Student: The target is a Nitrosomonas protein containing a cro/C1-type helix-turn-helix domain, and the binder is a 117-residue nanobody.

Target sequence: MLTEYGRLIRESRLEIGETLMSMATHMKENLSYLSGIETGRIAADDLVITKTHKFFLLRGLNLDIDLMLRLAKKKNDTFKDSLLFKR

Starting nanobody: QVQLQESGGGLVQAGGSLRLSCAASGSVSRISSMGWYRQAPGKQRELVAVIYGGSIEYADSVKGRFTISRDNAKNTVYLQMDSLRPEDTAVYYCNAGLKNSPSSNYWGQGTQVTVSS

Predicted structure:
């Protein structure tokens, strides 16, 4: 199932009627990278979070960036723990 | 609840200037960002400028001509519009985003800006 960050991004993307491919094209990001972030397989760093926030702003959806950062930090910590555990 | 009231729209000649204001009232401590969008007849609403978390974003079409600012004591955001062009003609809407609420945005009723050639 999706992380809290991933659900926020997917629901927001669907609300404005964008596909993941369309979003990747507009953000100039790799499709697999954004998919990985949305599904929680890849940690979102501050740069991609900022680009994602701007993507939504330009399309009339003014998300709370502090909420986005907080939700992504929870997943980033989980991602770090998983990587450390695999080592 | 947050209410937004725009003012400052009107008719202006190309090359002229206008200053829009948007005063927020109600639960203003919940506001995380404020900004401006615009919609011309037959076109989709588009971002003009927004202030959020100490950052400012402008649409490419207005960079260098429009300046957004905020007076936190008055809970008011301003849009200074210089070097106006006929293509800036639109209804300008104030927008406010809320803290900790992913889908709560508030909109003003809009103020008309008309730029004649």
């Amino acid at each position: 199932m999706l992380t809290e960050y991933g659900r926020l991004i997917r629901e927001s993307r669907l609300e404005i009627g964008e596909t993941l491919m369309s979003m990747a094209t507009h953000m100039k990001e790799n499709l697999s990278y954004l998919s990985g972030i949305e599904t929680g397989r890849i940690a979102a760093d501050d740069l991609v979070i900022t680009k994602t926030h701007k993507f939504f702003l330009l399309r009339g959806l003014n998300l709370d960036i502090d909420l986005m950062l907080r939700l992504a930090k929870k997943k980033n910590d989980t991602f770090k723990d998983s990587l450390l555990f695999k080592r | 609840q947050v209410q937004l009231q725009e003012s400052g729209g009107g008719l202006v000649q190309a090359g002229g200037s206008l200053r829009l204001s948007c005063a927020a009232s109600g639960s203003v401590s919940r506001i995380s960002s404020m900004g401006w969008y615009r919609q011309a007849p037959g076109k989709q609403r588009e971002l003009v400028a927004v202030i959020y978390g100490g950052s400012i974003e402008y649409a490419d079409s207005v960079k260098g001509r429009f300046t957004i600012s905020r007076d936190n004591a008055k809970n008011t955001v301003y849009l200074q519009m210089d070097s106006l062009r006929p293509e800036d003609t639109a209804v300008y809407y104030c927008n406010a985003g809320l803290k900790n609420s992913p889908s709560s945005n508030y909109w003003g009723q809009g103020t008309q800006v008309t730029v004649s050639s």

Where do they meet?

Tutor: Mainly along the target's stretch from His53 to Arg70, two helical segments joined by a loop, with Leu8 nearby. The nanobody's CDR2 faces His53, Lys54, Leu57 and Ile65, framework residues meet Leu57, Leu58 and Gly60, and CDR1 and CDR3 hydrogen-bond to Asn62. Numbering is sequential along each chain, and mutations are always in the nanobody. The structures and outcomes here are model predictions, so experiments might disagree.

Student: Each step mutates the best design so far, the baseline. Explain what tyrosine 52 to isoleucine, glutamate 57 to aspartate and serine 101 to glutamate do to binding.

Tutor: They greatly impair predicted binding, so the baseline stays. In CDR2, Tyr52 lies against the target's His53, Leu57 and Ile65, and Glu57 forms a salt bridge with its Lys54. Ser101 in CDR3 has no stable partner. The variant cannot be placed reliably, so its contacts are unknown.

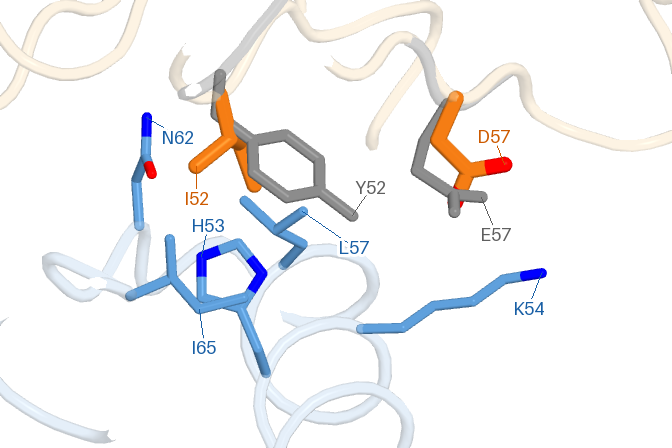
Tyrosine 52 to isoleucine and glutamate 57 to aspartate, overlaid on the baseline pose near target His53, Lys54 and Leu57, with old side chains gray, new ones orange and target residues blue. Each close-up shows one of several predicted models, with close polar atoms joined by dashes; some don't hold up in repeat predictions, and the text doesn't count them.

Student: Briefly: tyrosine 52 to phenylalanine with asparagine 105 to glutamine, and binding?

Tutor: They improve it greatly in the prediction, and both enter the baseline. Phe52 keeps tyrosine's three partners without the hydroxyl. In CDR3, Asn105 hydrogen-bonds to the backbone of target Asn62; the longer Gln105 also reaches Gly60's backbone and rests against Leu61. That reach may help, though the mutations share the credit.

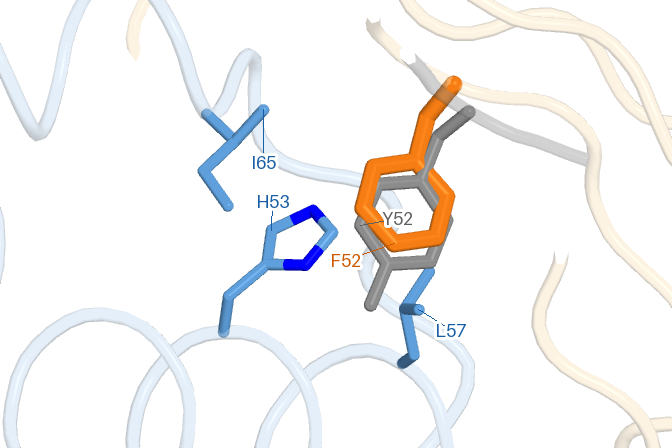
Tyrosine 52 to phenylalanine beside target His53, Leu57 and Ile65.

Student: Is glutamate 57 to aspartate with proline 102 to serine a gain or a loss?

Tutor: Seemingly a large loss in predicted binding, with no dependable pose. The baseline's Glu57 touches target Lys54 and Leu57, and Pro102 in CDR3 touches Leu8. A shorter acid and a more flexible, polar loop could each weaken that hold.

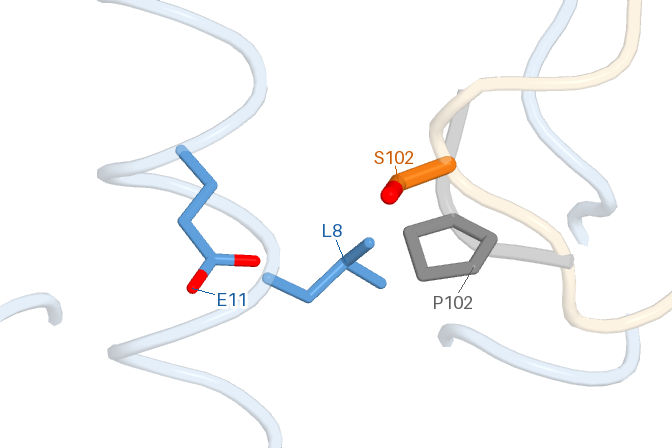
Proline 102 to serine, overlaid on the baseline pose near target Leu8 and Glu11.

Student: Do phenylalanine 52 to methionine and serine 103 to valine damage the interface?

Tutor: Yes, modelled binding suffers badly. Met52 keeps the target's His53 and Leu57 but loses Ile65, perhaps for want of a broad ring. Val103 gives up serine's faint contact with Leu61. The nanobody's Leu47 gains contact with Leu57, while its Glu57 stops packing against Lys54.

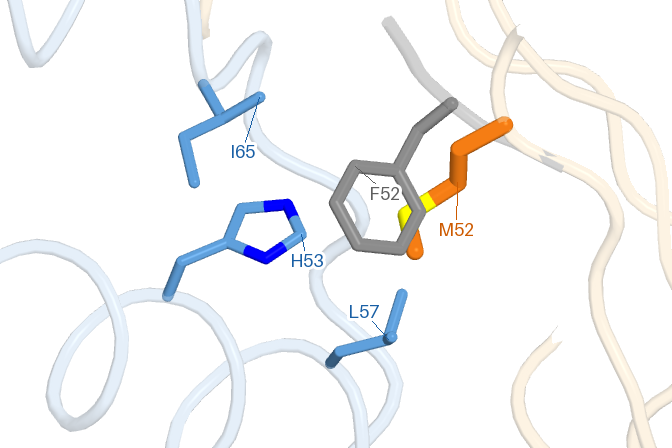
Phenylalanine 52 to methionine beside target His53, Leu57 and Ile65.

Student: What is the net effect of glutamate 57 to aspartate with leucine 98 to asparagine?

Tutor: A large net loss in computed binding, and the pose is uncertain. Leu98 in CDR3 only grazes target Asp64, so shortening the acid that pairs with Lys54 is the likelier cause, though it isn't isolated.

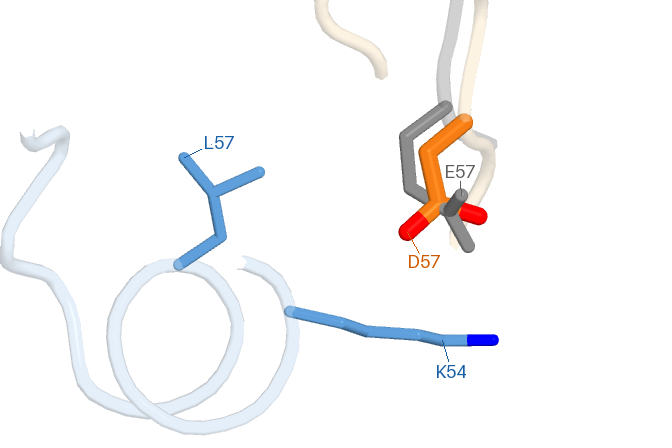
Glutamate 57 to aspartate near target Lys54 and Leu57.

Student: Are serine 33 to tyrosine, glutamate 57 to tyrosine and serine 103 to arginine favourable together?

Tutor: No, they are predicted to be very unfavourable, and no trustworthy arrangement emerges. Tyr57 cannot form the salt bridge to target Lys54. Bulky side chains might also crowd the loop where CDR1's Ser33 hydrogen-bonds to Asn62 and Ser103 brushes Leu61.

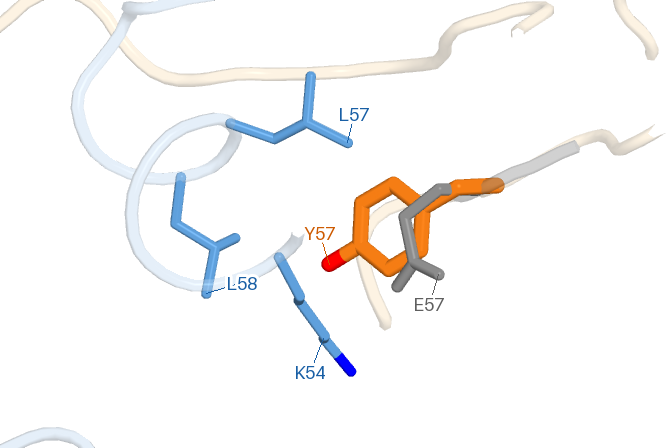
Glutamate 57 to tyrosine, overlaid on the baseline pose near target Lys54, Leu57 and Leu58.

Student: Explain what glutamate 57 to aspartate, leucine 98 to glutamine and proline 102 to glycine do.

Tutor: They sharply impair predicted binding, leaving the placement unresolved. Glycine removes the ring that meets target Leu8, and aspartate shortens the reach toward Lys54. Either may matter more than Leu98's light touch on Asp64.

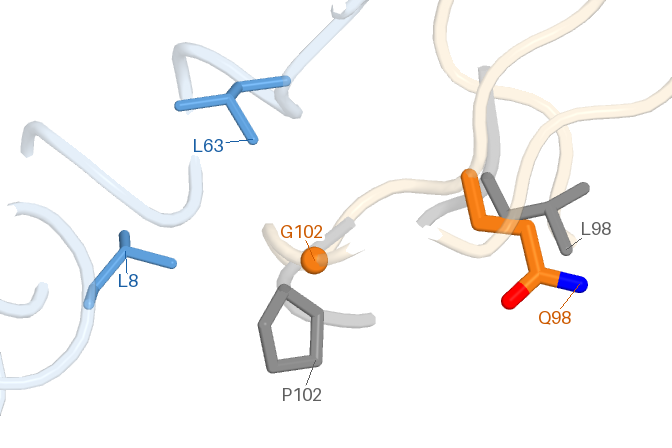
Proline 102 to glycine and leucine 98 to glutamine, overlaid on the baseline pose near target Leu8 and Leu63.

Student: Briefly: proline 102 to phenylalanine with serine 103 to glycine?

Tutor: They improve predicted binding, and both join the baseline. Where proline touches only target Leu8, Phe102 spreads across Arg7, Leu8, Glu11, Leu67 and Phe85. An aromatic ring suits both hydrophobic residues and the carbon stems of charged ones. Gly103 only skims Leu61, Leu63 and Arg87, but its flexibility may help seat the ring.

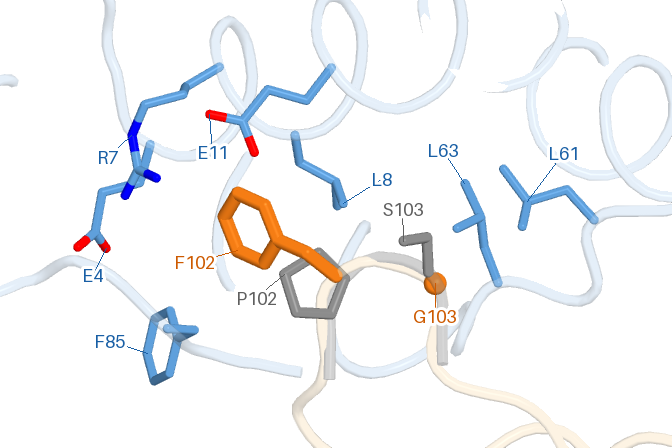
Proline 102 to phenylalanine and serine 103 to glycine near target Arg7, Leu8, Glu11 and Phe85.

Student: Is phenylalanine 52 to histidine with asparagine 95 to leucine a gain or a loss?

Tutor: Apparently a large loss in modelled binding. Phe52 now touches target His53 and Ile65; the smaller, more polar histidine keeps only His53. In CDR3, Leu95 still meets Asn62 but cannot make asparagine's hydrogen bond to it.

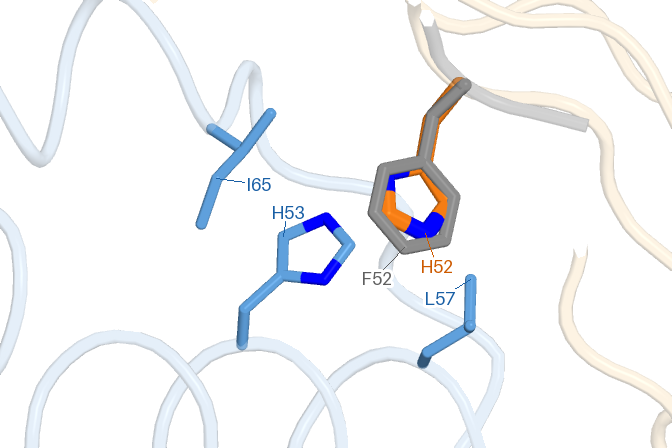
Phenylalanine 52 to histidine beside target His53, Leu57 and Ile65.

Student: Do glutamate 57 to aspartate and serine 104 to glutamate damage the interface?

Tutor: Yes, predicted binding suffers severely. Asp57 retains the salt bridge to target Lys54 but loses contact with Leu57, so glutamate's length may matter alongside its charge. Position 104 in CDR3 has no lasting partner either way, and the nanobody's Phe102 loses Glu11.

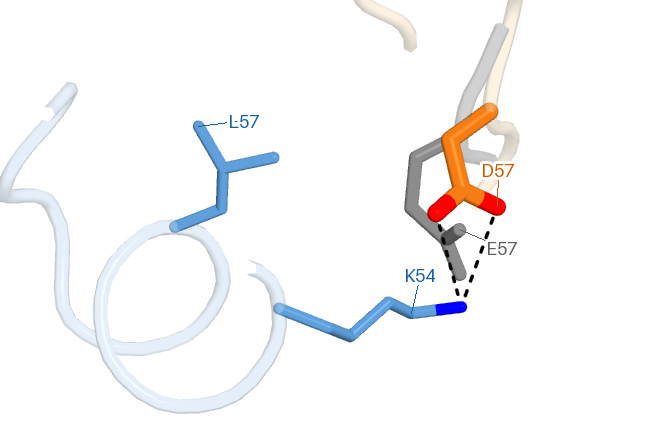
Glutamate 57 to aspartate beside target Lys54 and Leu57.

Student: What is the net effect of serine 32 to asparagine, phenylalanine 52 to asparagine and asparagine 100 to lysine?

Tutor: A heavy net loss in predicted binding, without a credible pose. In the baseline, CDR1's Ser32 rests against target Asp64, while CDR3's Asn100 hydrogen-bonds to Arg70 and, through its backbone, to Asp64. Lysine might be repelled by Arg70, and Asn52 offers no ring for His53 and Ile65.

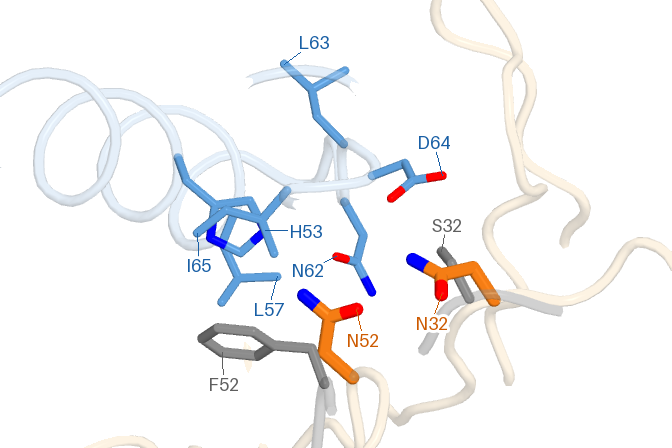
Phenylalanine 52 to asparagine and serine 32 to asparagine near target His53, Asp64 and Ile65.

Student: Are phenylalanine 52 to tyrosine, phenylalanine 102 to proline and glutamine 105 to asparagine favourable?

Tutor: No, these reversions are strongly unfavourable for computed binding. Tyr52 keeps the target's His53 and Ile65, but Pro102 retains only Leu8, and Asn105 loses Gly60 and Leu61. Target Leu57 trades contact with the nanobody's Glu57 for its Tyr37. The shrunken CDR3 footprint is a plausible cause.

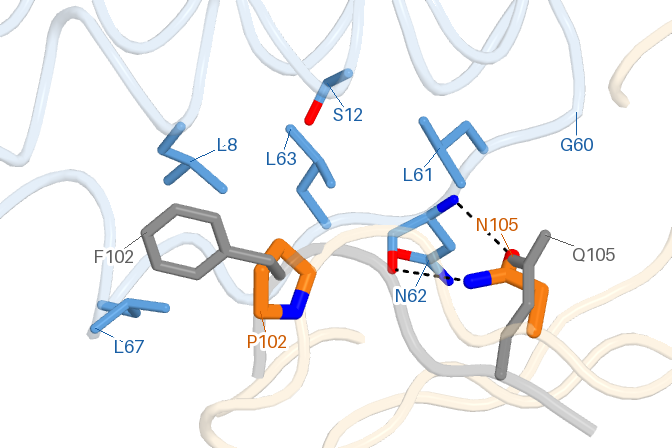
Phenylalanine 102 to proline and glutamine 105 to asparagine near target Leu8, Gly60, Leu61 and Asn62.

Student: Explain what asparagine 100 to tyrosine and glycine 103 to glutamate do.

Tutor: They greatly impair modelled binding. Tyr100 preserves the backbone bond to target Asp64 but lies against Arg70 instead of hydrogen-bonding to it. Glu103 loses glycine's faint contacts, and its charge may suit the nearby leucines poorly.

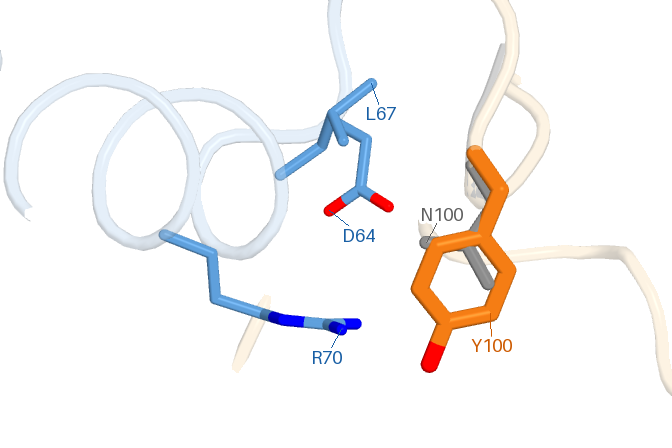
Asparagine 100 to tyrosine beside target Asp64, Leu67 and Arg70.

Student: Briefly: glycine 53 to serine, leucine 98 to isoleucine and serine 104 to leucine?

Tutor: They improve predicted binding, and all three pass into the baseline. Gly53 in CDR2 has no regular partner, whereas Ser53 hydrogen-bonds to target Asp66, a natural match for a hydroxyl. Ile98 grazes Asp64 as leucine does, and Leu104 stays unengaged. The new bond is the clearest explanation, although it isn't tested alone.

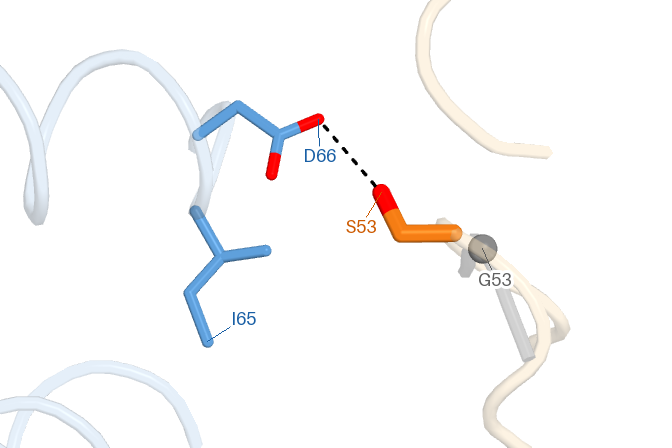
Glycine 53 to serine beside target Ile65 and Asp66.

Student: Is serine 32 to threonine with lysine 99 to isoleucine a gain or a loss?

Tutor: Seemingly a large loss in predicted binding, with the placement in doubt. Ser32 sits against target Asp64, which Lys99 in CDR3 just brushes. Branched side chains might crowd that spot, and a positive charge near the acid disappears, but these modest contacts don't settle the cause.

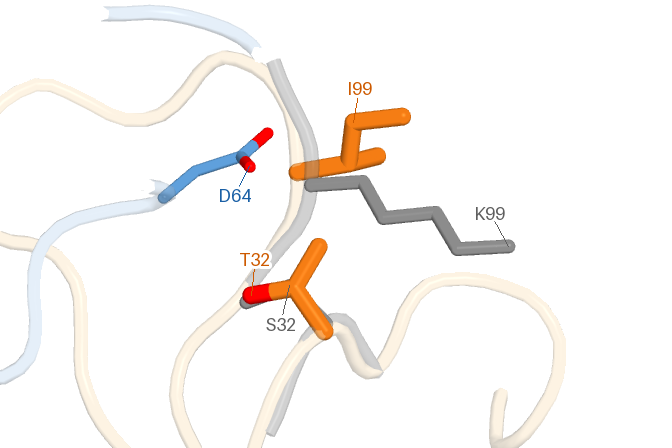
Lysine 99 to isoleucine and serine 32 to threonine, overlaid on the baseline pose near target Asp64.

Student: Do asparagine 95 to serine and lysine 99 to arginine damage the interface?

Tutor: Yes, computed binding falls steeply, even though Arg99 gains a salt bridge with target Asp66. The shorter Ser95 hardly reaches Asn62 and loses the hydrogen bond. As with Leu95, losing that bond accompanies a large drop, suggesting it matters.

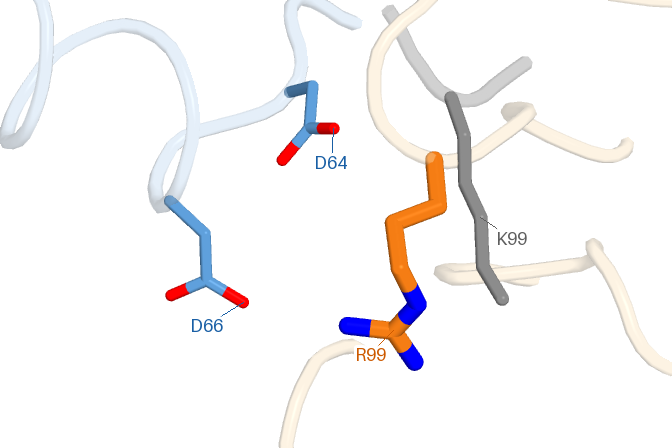
Lysine 99 to arginine near target Asp64 and Asp66.

Student: What is the net effect of phenylalanine 102 to proline with glutamine 105 to asparagine?

Tutor: A large net loss in predicted binding. The baseline's Phe102 covers target Arg7, Leu8 and Glu11, while proline reaches only Leu8. Asn105 again gives up Gly60 and Leu61. Phe52 stays this time, so the CDR3 reversions suffice for the drop.

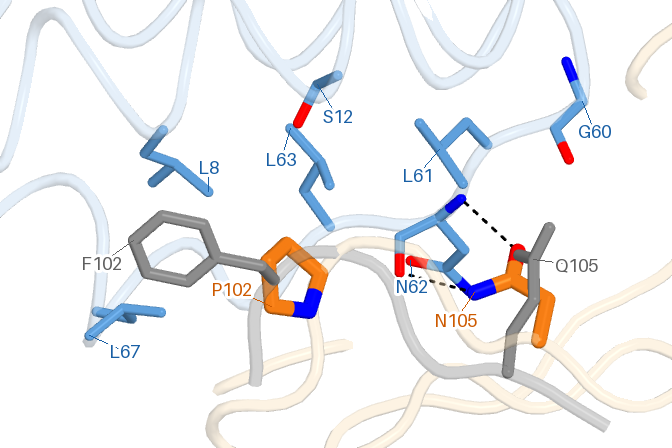
Phenylalanine 102 to proline and glutamine 105 to asparagine near target Leu8, Gly60, Leu61 and Asn62.

Student: Are phenylalanine 52 to tyrosine, phenylalanine 102 to proline and glycine 103 to serine favourable?

Tutor: No, they are modelled as very unfavourable, even with Gln105 retained. Tyr52 keeps phenylalanine's partners, and Ser103 only skims target Glu15 and Leu61. Pro102 touches Leu8 and Leu84 but gives up Arg7 and Glu11, again pointing toward the ring at 102.

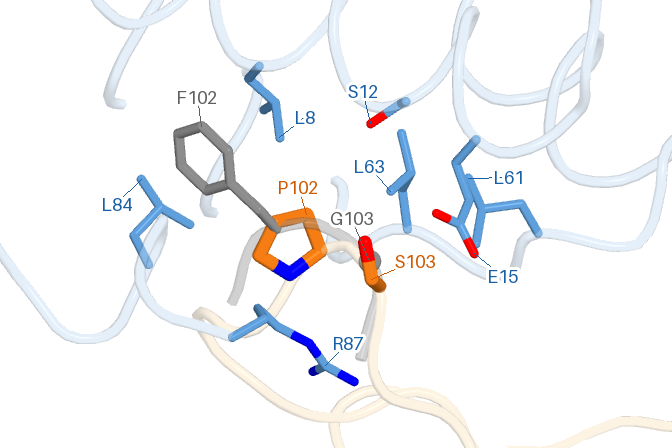
Phenylalanine 102 to proline and glycine 103 to serine near target Leu8, Glu15, Leu61 and Leu84.

Student: Which design comes out best overall?

Tutor: The baseline carrying Phe52, Ser53, Ile98, Phe102, Gly103, Leu104 and Gln105. It is predicted to bind far better than the starting nanobody, with a confidently modelled interface.

Final sequence: QVQLQESGGGLVQAGGSLRLSCAASGSVSRISSMGWYRQAPGKQRELVAVIFSGSIEYADSVKGRFTISRDNAKNTVYLQMDSLRPEDTAVYYCNAGIKNSFGLQYWGQGTQVTVSS

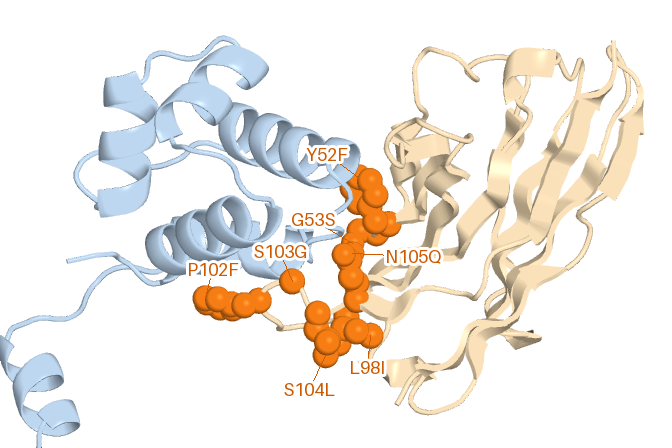
The whole final complex, with the target pale blue, the nanobody pale orange and side chains that differ from the start as orange spheres.

Student: What does this target want from a binder?

Tutor: The predictions favour two phenylalanines: one at 52 against the target's His53 and Ile65, and one at 102 against its Arg7, Leu8 and Glu11, with glycine at 103. They favour glutamate at 57, long enough to meet both Lys54 and Leu57, while the nanobody's Tyr37, Leu47 and Val50 cover the target's Leu57 and Leu58.

The target's loop and following helix call for hydrogen bonds: Ser33 and Asn95 to Asn62, Gln105 to the backbone of Gly60 and Asn62, Ser53 to Asp66, and Asn100 to Asp64 and Arg70. Small Ser32 fits beside Asp64.

The predictions discourage shortening Glu57, replacing either phenylalanine, or giving up the side-chain hydrogen bonds at 95 and 100. Because every step combines mutations, each single-position preference remains an inference.